# Substitutions in a minibinder against a NUDIX hydrolase

The target was a NUDIX hydrolase from Hyphomicrobiales.

Target sequence: MSTLRPVLATSAAVFRDGRVLLARRGQRPSLGLWTLPGGRVEPGETLAVAAAREVMEEVGVSCAILGVAGAVDVIQRAEDGTLGAHFVVVSHAARWVGGEPQTGPEAAEIGWFAPGALPPDTTPGLGSIVAAAHLLAIADRTPEADS

Starting binder sequence: NKEEEIKYITDEFLYRLKKKILRLITYGEKTIEAYKKGDEKKYKQILGIFLENLGFLKKDIENFISQIKALNQ

This is the structural model for those sequences.
């Protein structure tokens, strides 16, 4: 029968005071690259629940999911064309609610970065996802006029 | 088939279990470290993270057990 299924994953760009939370991977794949906290969706979870759970699990931060910022296909093939991995990653914008980031076992570093000044060694497409998520975060801060 | 599906969900669960266990060990050790330093604010913060992660693992275990029982009928 089928030997490989597409795997649904999710991530969150968590914003606090105009800066986004990134984690530098301390494990393969993508060792040494900055990326968003994220991981696989568990059975029965919505995308938003999974994104918030992965943020708490990986970096120890509570957040409110604001919406989908984008999606990325990750398709890896061996030299003979055999499908080796297939992920669909749905990235979200999120607002920080509480907690100070803590490194778990996966991250070598954690940091808050200006959306226009991300570190140079990032996973592919991070800049575009962070830019889209930043627009959602800005809209959330002004959903109604300040009283 | 049933046997292949049991293998699939078990492999998926073991992947998640390994990650969750490593996260729990890390936060547990940080909790103990904060306690030893007398940093009460940090201790309470990280203990909260540790306990919330324990809750995620408990839920994942319960769901996995239910899935296996349903397939093993």
């Amino acid at each position: 029968m089928s030997t490989l299924r597409p795997v649904l994953a999710t991530s969150a760009a968590v914003f606090r005071d105009g800066r986004v939370l990134l984690a530098r991977r301390g494990q393969r794949p993508s060792l040494g690259l900055w990326t968003l906290p994220g991981g696989r969706v568990e059975p029965g979870e919505t995308l938003a629940v999974a994104a918030a759970r992965e943020v708490m699990e990986e970096v120890g931060v509570s957040c409110a999911i604001l919406g989908v910022a984008g999606a990325v296909d990750v398709i890896q093939r061996a030299e003979d064309g055999t499908l080796g991995a297939h992920f669909v990653v749905v990235s979200h914008a999120a607002r920080w609610v509480g907690g100070e980031p803590q490194t778990g076992p996966e991250a070598a570093e954690i940091g808050w970065f200006a959306p226009g000044a991300l570190p140079p060694d990032t996973t592919p497409g991070l800049g575009s996802i962070v830019a889209a998520a930043h627009l959602l975060a800005i809209a959330d801060r002004t959903p109604e006029a300040d009283s | 088939n049933k046997e292949e599906e049991i293998k699939y969900i078990t492999d998926e669960f073991l992947y998640r279990l390994k990650k969750k266990i490593l996260r729990l060990i890390t936060y547990g050790e940080k909790t103990i470290e904060a306690y030893k330093k007398g940093d009460e604010k940090k201790y309470k913060q990280i203990l909260g993270i540790f306990l919330e992660n324990l809750g995620f693992l408990k839920k994942d275990i319960e769901n996995f057990i239910s899935q296996i029982k349903a397939l093993n009928q």

All structures and binding changes described here were predicted by a computational model, and none was measured.

## Y8D, L22Y and E52V

When Y8D, L22Y and E52V were introduced into the starting binder, the prediction was looser binding. On the binder's first helix, Y8 had rested against target R5, whereas D8 made no lasting contact. Y22 still lay against target P105, and V52, on the second helix, still met target M56.

The lost aromatic contact was a plausible cause, though the substitutions were not tested separately. Aspartate complements arginine in charge, but it may have been too short to reach. The starting design remained the parent sequence.

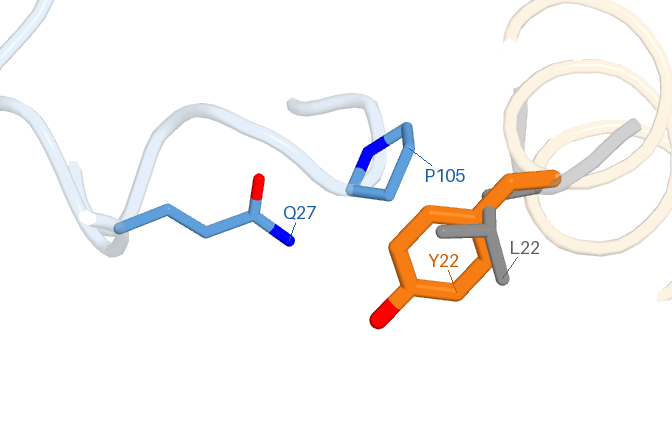
L22Y near target Q27 and P105, with the old side chain in gray, the new one in orange and target residues in blue. These views use one predicted model apiece and draw its polar contacts as dashes; the discussion ignores those that don't recur across predictions.

## E12Y and F56I

The E12Y and F56I variant was flagged as probably leaving predicted affinity unchanged. Binder E12 had lacked a stable partner, while Y12 lay against target R40 and P43 and hydrogen-bonded to the backbone of V41. On the second helix, I56 touched target R53, M56 and E57, as phenylalanine had.

The added contacts brought no evident benefit, so either they were worth little or the smaller side chain at 56 offset them. Neither substitution was kept.

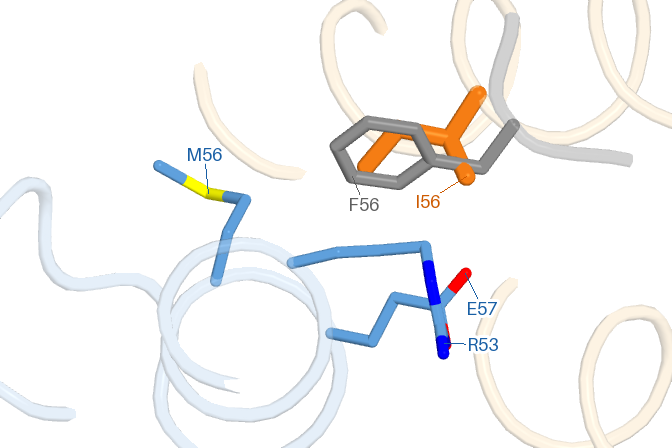
F56I beside target R53, M56 and E57.

## T26S and I49V

Predicted binding strength for the T26S and I49V variant was higher than for the parent sequence. Each substitution removed one carbon. S26 only grazed target G104 and P105, where threonine had sat snugly, while V49 preserved the contacts with target M56 and G60.

Nearby, binder Y27 settled against target G60 and Q102 and gained a hydrogen bond to the backbone of M56, giving up one to E58. The smaller neighbours may have let this ring seat better, outweighing losses such as a hydrogen bond from binder K30 to target T103. This variant became the parent sequence.

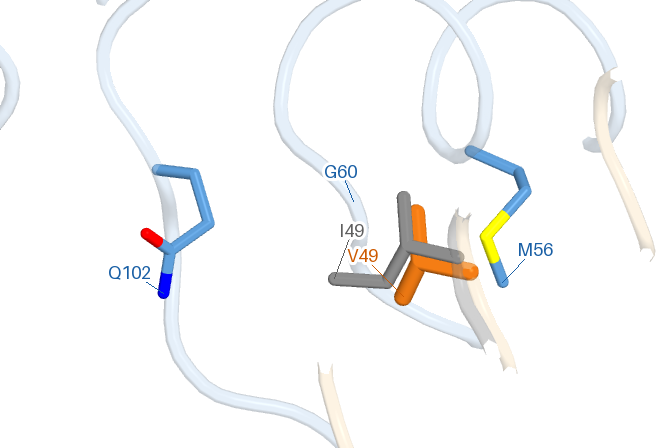
I49V with target M56, G60 and Q102.

## L22P, Y27W and N63T

All told, the L22P, Y27W and N63T variant was predicted to bind much like its parent. Binder Y27 had hydrogen-bonded to the target backbone at M56, E57, V59 and G60. W27 retained only the bond to E57 and laid its larger ring against target V59, G60 and Q102, perhaps trading polar contacts for buried surface.

P22 still touched target P105, with no net penalty apparent despite proline's tendency to disturb helices. T63 lost a marginal contact with target P43. The parent sequence was retained.

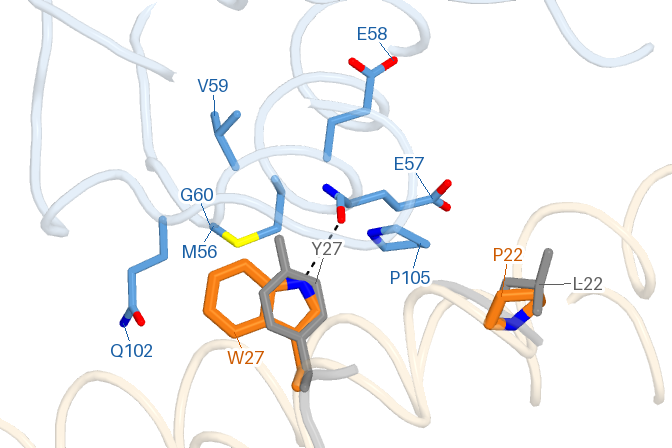
Y27W and L22P with target M56 through G60, Q102 and P105.

## Y27W and Q67R

Carrying Y27W and Q67R, the modelled complex appeared about as stable as that of the parent sequence. Tryptophan made the same exchange of contacts as before. Near the end of the second helix, R67 leaned on target P43, which glutamine had only brushed, and binder E5 gained a salt bridge to target R5.

These peripheral contacts may have been too exposed to water to add much. The variant was not carried forward.

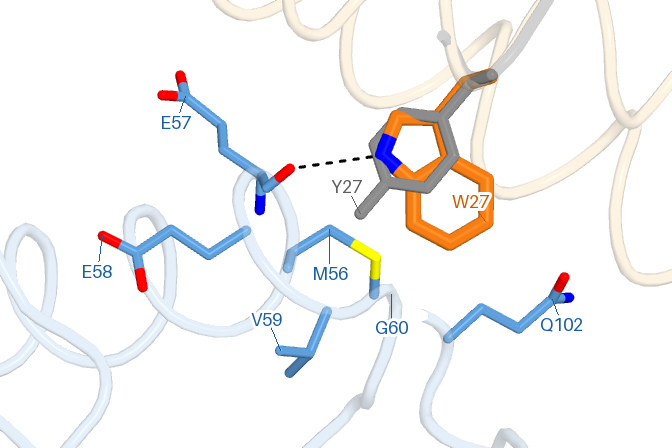
Y27W beside target M56 through G60 and Q102.

## R23N, K30N and F56V

What R23N, K30N and F56V did to predicted binding was weaken it greatly. Binder R23 had formed salt bridges with target E54, E57 and E106, and the short, neutral N23 managed only a hydrogen bond to E106. N30 scarcely reached target Q102, against which lysine had rested, and V56 lost phenylalanine's contact with target M56.

Removing a positive charge from an acidic cluster probably hurt, but all three side chains had shrunk, and any could have contributed. The parent sequence stayed.

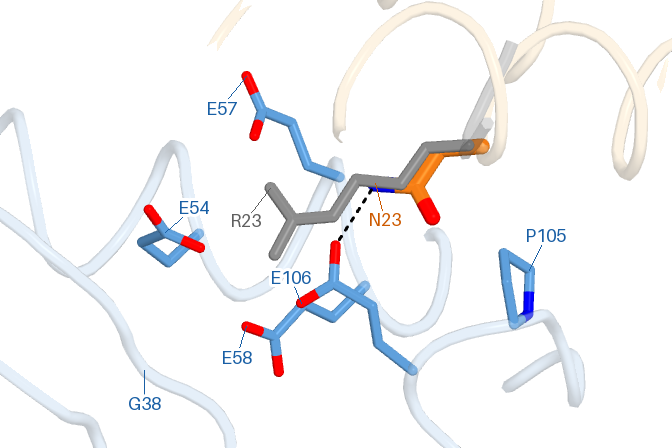
R23N among target residues including E54, E57, E58 and E106.

## E52I and Q67R

With E52I and Q67R introduced, predicted binding held steady. Binder I52 lay against target M56, as glutamate had, and R67 again reached target P43.

Isoleucine is a natural hydrophobic partner for methionine, but the carbon portion of glutamate may already have supplied much of that contact. The parent sequence was unchanged.

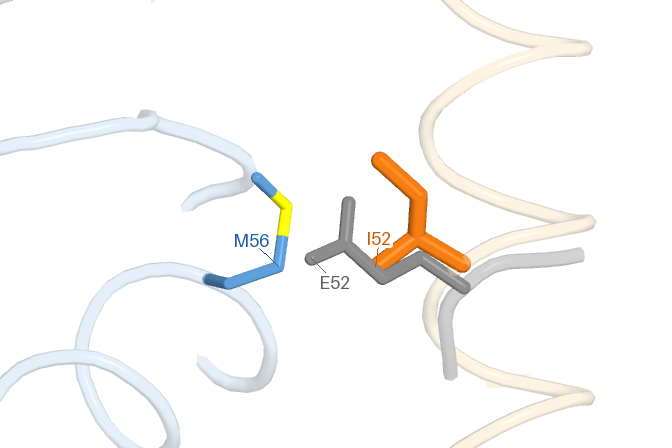
E52I next to target M56.

## R23N and F56D

The R23N and F56D variant was flagged for a predicted loss of affinity. N23 touched target E57 but lacked arginine's salt bridges. D56 hardly reached target R53 and left M56 and E57, replacing an aromatic surface with a negative charge near an already acidic patch.

Binder K19 formed new salt bridges to target E54, E57 and E58, while binder K20 lost its bridge to E57. This rearrangement suggested that the patch attracted a positive side chain, although it did not make up for the losses. Both substitutions were dropped.

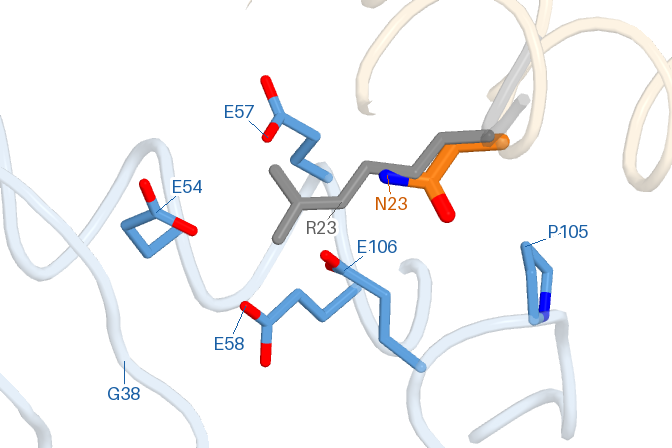
R23N with target G38, E54, E57, E58, P105 and E106.

## K19R and Q45N

Computed binding strength for the K19R and Q45N variant seemed level with the parent sequence. Binder K19 had only skimmed target E106, whereas R19 formed salt bridges with E54 and E106. N45, like glutamine before it, stayed at the fringe of target G99 and E100.

Binder R23 already paired with target E54 and E106, which may explain why another arginine added little. Neither substitution was adopted.

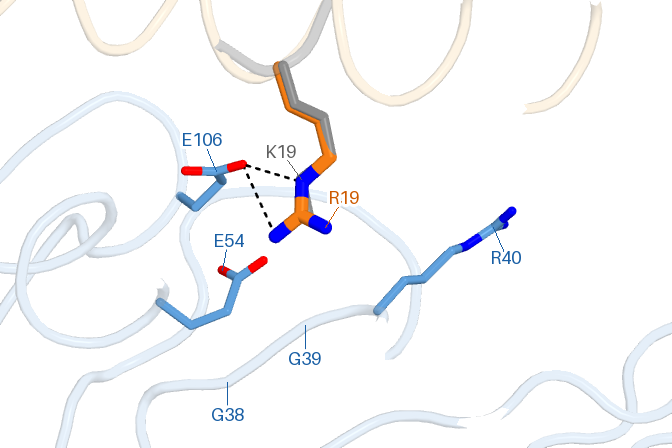
K19R near target G38, G39, R40, E54 and E106.

## S26P, Q45E and N53L

Overall, the S26P, Q45E and N53L variant was expected to bind far more weakly. P26 made only glancing contact with target P105, and E45 had no consistent partner. L53 touched target M56 as well as E57, the residue asparagine had contacted.

Meanwhile, binder Y27 lost its hydrogen bonds to the backbone of target M56 and E57 and no longer rested on E57. Leucine may have crowded the tyrosine, or proline may have distorted the helix beside it. The parent sequence was kept.

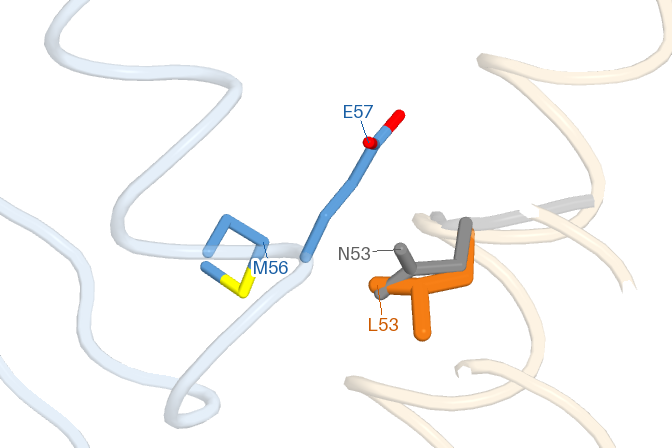
N53L beside target M56 and E57.

## R16H and N53R

With R16H and N53R, the predicted complex appeared far less stable than that of the parent sequence. Binder R16 had lain against target E42, and binder N53 against target E57. The variant could not be placed reliably on the target, so there were no new contacts to interpret.

Histidine is shorter than arginine and mostly neutral, and arginine at 53 might have been too bulky despite its suitable charge. Both explanations remained conjecture, and the variant was set aside.

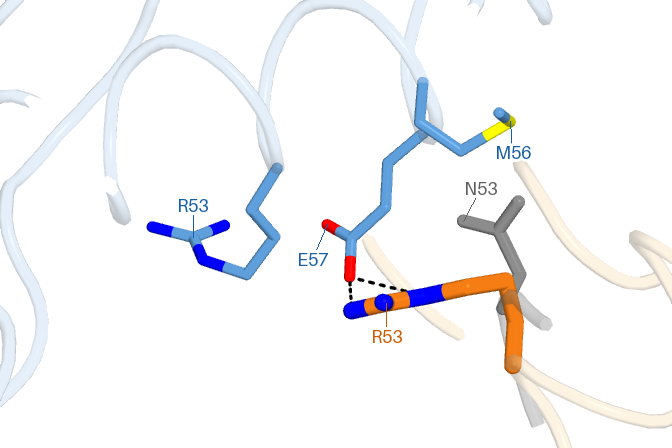
N53R with target R53, M56 and E57.

## K20D and L22F

The effect of K20D and L22F was to weaken predicted binding sharply. In the parent sequence, K20 formed salt bridges with target E42 and E57, and L22 sat against target P105. No trustworthy binding arrangement emerged for the variant.

Reversing the charge between those glutamates would be expected to turn attraction into repulsion, although a cost from the larger ring at 22 could not be excluded. Neither substitution was retained.

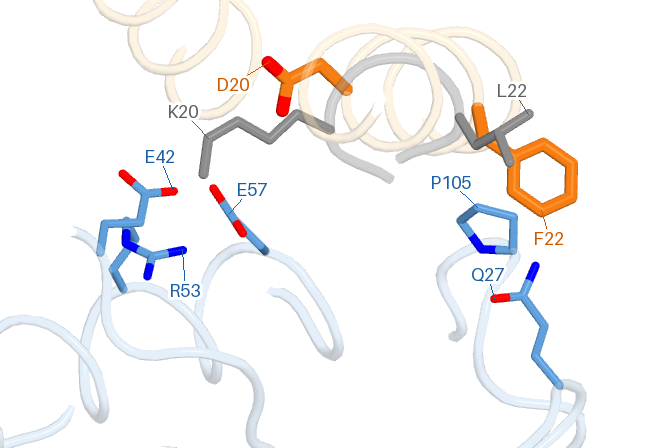
K20D and L22F with target Q27, E42, R53, E57 and P105.

## K30R and N53Q

Introducing K30R and N53Q gave much looser binding in the model. Both substitutions were conservative, and both new side chains made hydrogen bonds: R30 to target Q102 and T103, and Q53 to the backbone of target M56 and E57.

However, binder Y27 lost its own bonds to that same backbone, along with its close fit against target E57. The longer glutamine may have competed with tyrosine for the site. The N53L variant had shown the same losses, which supported this reading without isolating position 53. The parent sequence stood.

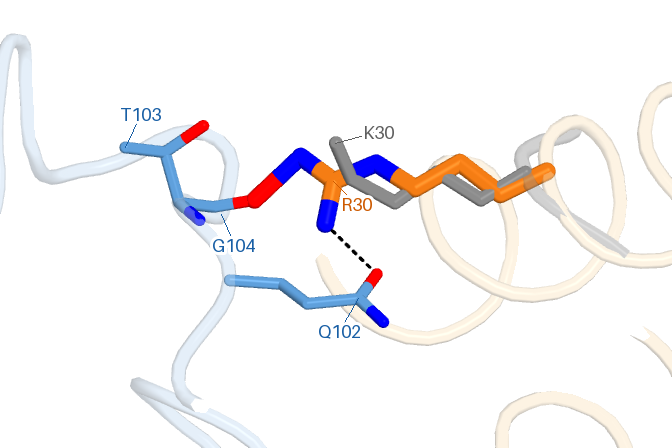
K30R beside target Q102, T103 and G104.

## R23Q and F56L

For R23Q and F56L, the prediction flagged a loss of affinity. Q23 hydrogen-bonded to the backbone of target E57 and E58 and touched P105, but could not reproduce arginine's salt bridges. L56 stayed against target R53 and E57 while losing M56.

Neutral hydrogen bonds seemed a poor replacement for charge pairing. Still, each variant lacking R23 had also lost the contact between binder position 56 and target M56, so the two effects could not be separated. The variant was discarded.

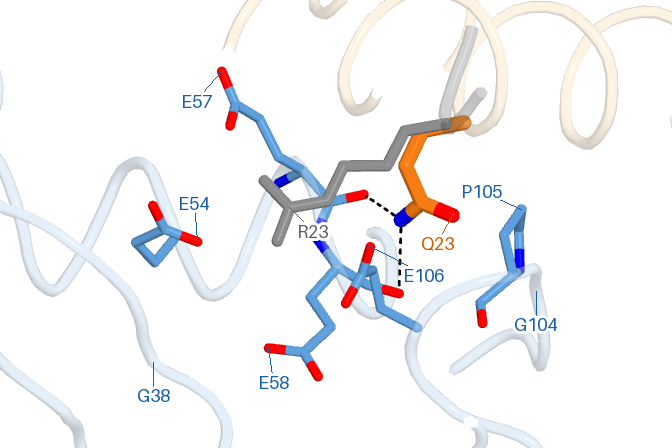
R23Q among target residues including E54, E57, E58, P105 and E106.

## K19L, Y27M and K30I

Modelled binding strength for the K19L, Y27M and K30I variant was far lower than for the parent sequence. Its position on the target was too uncertain for contacts to be assigned.

Methionine lacks the ring and hydroxyl with which binder Y27 had engaged the target backbone around E57. Replacing K19, near target E106, and K30, against target Q102, also removed positive charge facing an acidic surface. Either loss could have mattered, and the parent sequence remained in place.

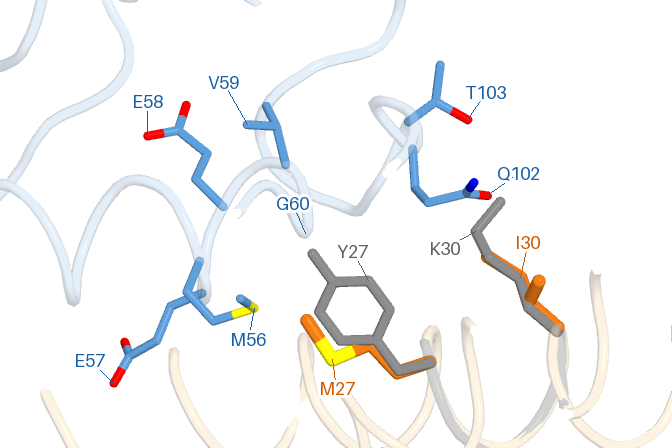
Y27M and K30I, with the variant overlaid on the parent's pose, near target M56 through G60, Q102 and T103.

## Y27W, E52I and D60A

All told, the Y27W, E52I and D60A variant was predicted to bind the target more strongly. W27 again hydrogen-bonded to the backbone of target E57 and covered V59, G60 and Q102, while I52 met target M56. Binder D60 had held a negative charge close to target E42. Alanine removed that charge while making almost no contact, and binder R16 gained a salt bridge to E42.

Y27W and E52I had each appeared in variants with little predicted effect, so relief of repulsion was an attractive explanation. D60A was not tested alone, however, and the combination may have mattered. All three substitutions entered the parent sequence.

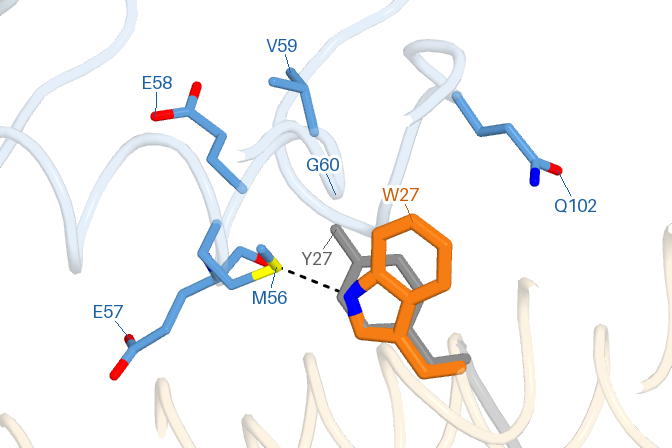
Y27W with target M56, E57, E58, V59, G60 and Q102.

## E12W, Y15I and W27H

Carrying E12W, Y15I and W27H, the computed complex appeared much less stable than that of the new parent sequence. W12 rested on target R40 and P43, which glutamate had only brushed, and I15 maintained tyrosine's contact with target R40. H27 preserved the hydrogen bond to the backbone of target E57 but no longer covered V59, G60 and Q102. Binder K30 also lost its bond to the backbone of target T103.

The smaller ring at 27 probably buried too little surface, though the other substitutions may have shared the blame. The variant was not kept.

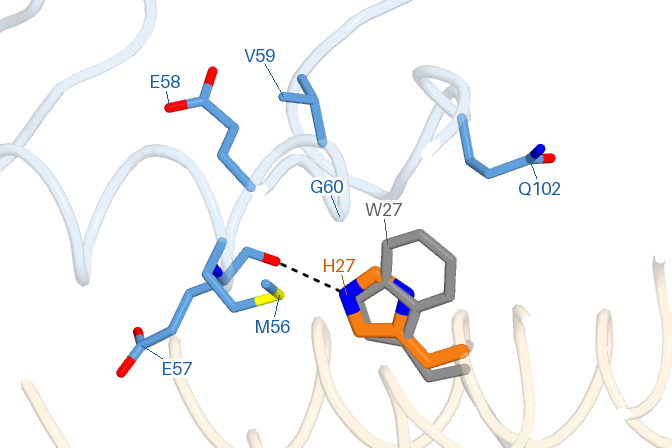
W27H beside target M56 through G60 and Q102.

## The resulting design

The best design combined T26S, Y27W, I49V, E52I and D60A. It was predicted to bind far better than the starting binder, and its interface was modelled with confidence.

Final binder sequence: NKEEEIKYITDEFLYRLKKKILRLISWGEKTIEAYKKGDEKKYKQILGVFLINLGFLKKAIENFISQIKALNQ

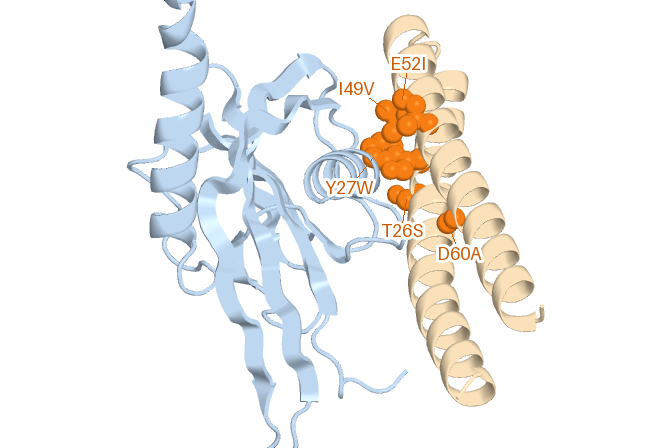
The whole final complex, with the target in pale blue, the binder in pale orange and side chains that differ from the start as orange spheres.

## What this target wants from a binder

The predictions favored positive side chains on the binder's first helix facing the target's glutamates: R16 at E42, K20 at E42 and E57, and R23 at E54, E57 and E106. At binder position 27 they favored a large aromatic hydrogen-bond donor, tyrosine or tryptophan, that could reach the backbone of target E57 while covering G60 and Q102. The preferred binder residues around that ring were a compact S26, V49 and N53, with K30 reaching target Q102 and T103.

On the second helix, the best design placed hydrophobic V49, I52 and F56 against target M56, and a small, neutral A60 near target E42. Extra contacts from binder positions 12, 19 and 67 brought no evident gain.

Because substitutions always came in groups, the lessons for single positions remained inferences. The predictions argued against acidic residues at binder positions 20 and 60, against neutralizing R23 while shrinking F56, and against giving up the large ring at 27. They also disfavored variants with a larger residue at 53, where new contacts could come at the expense of those made by that ring.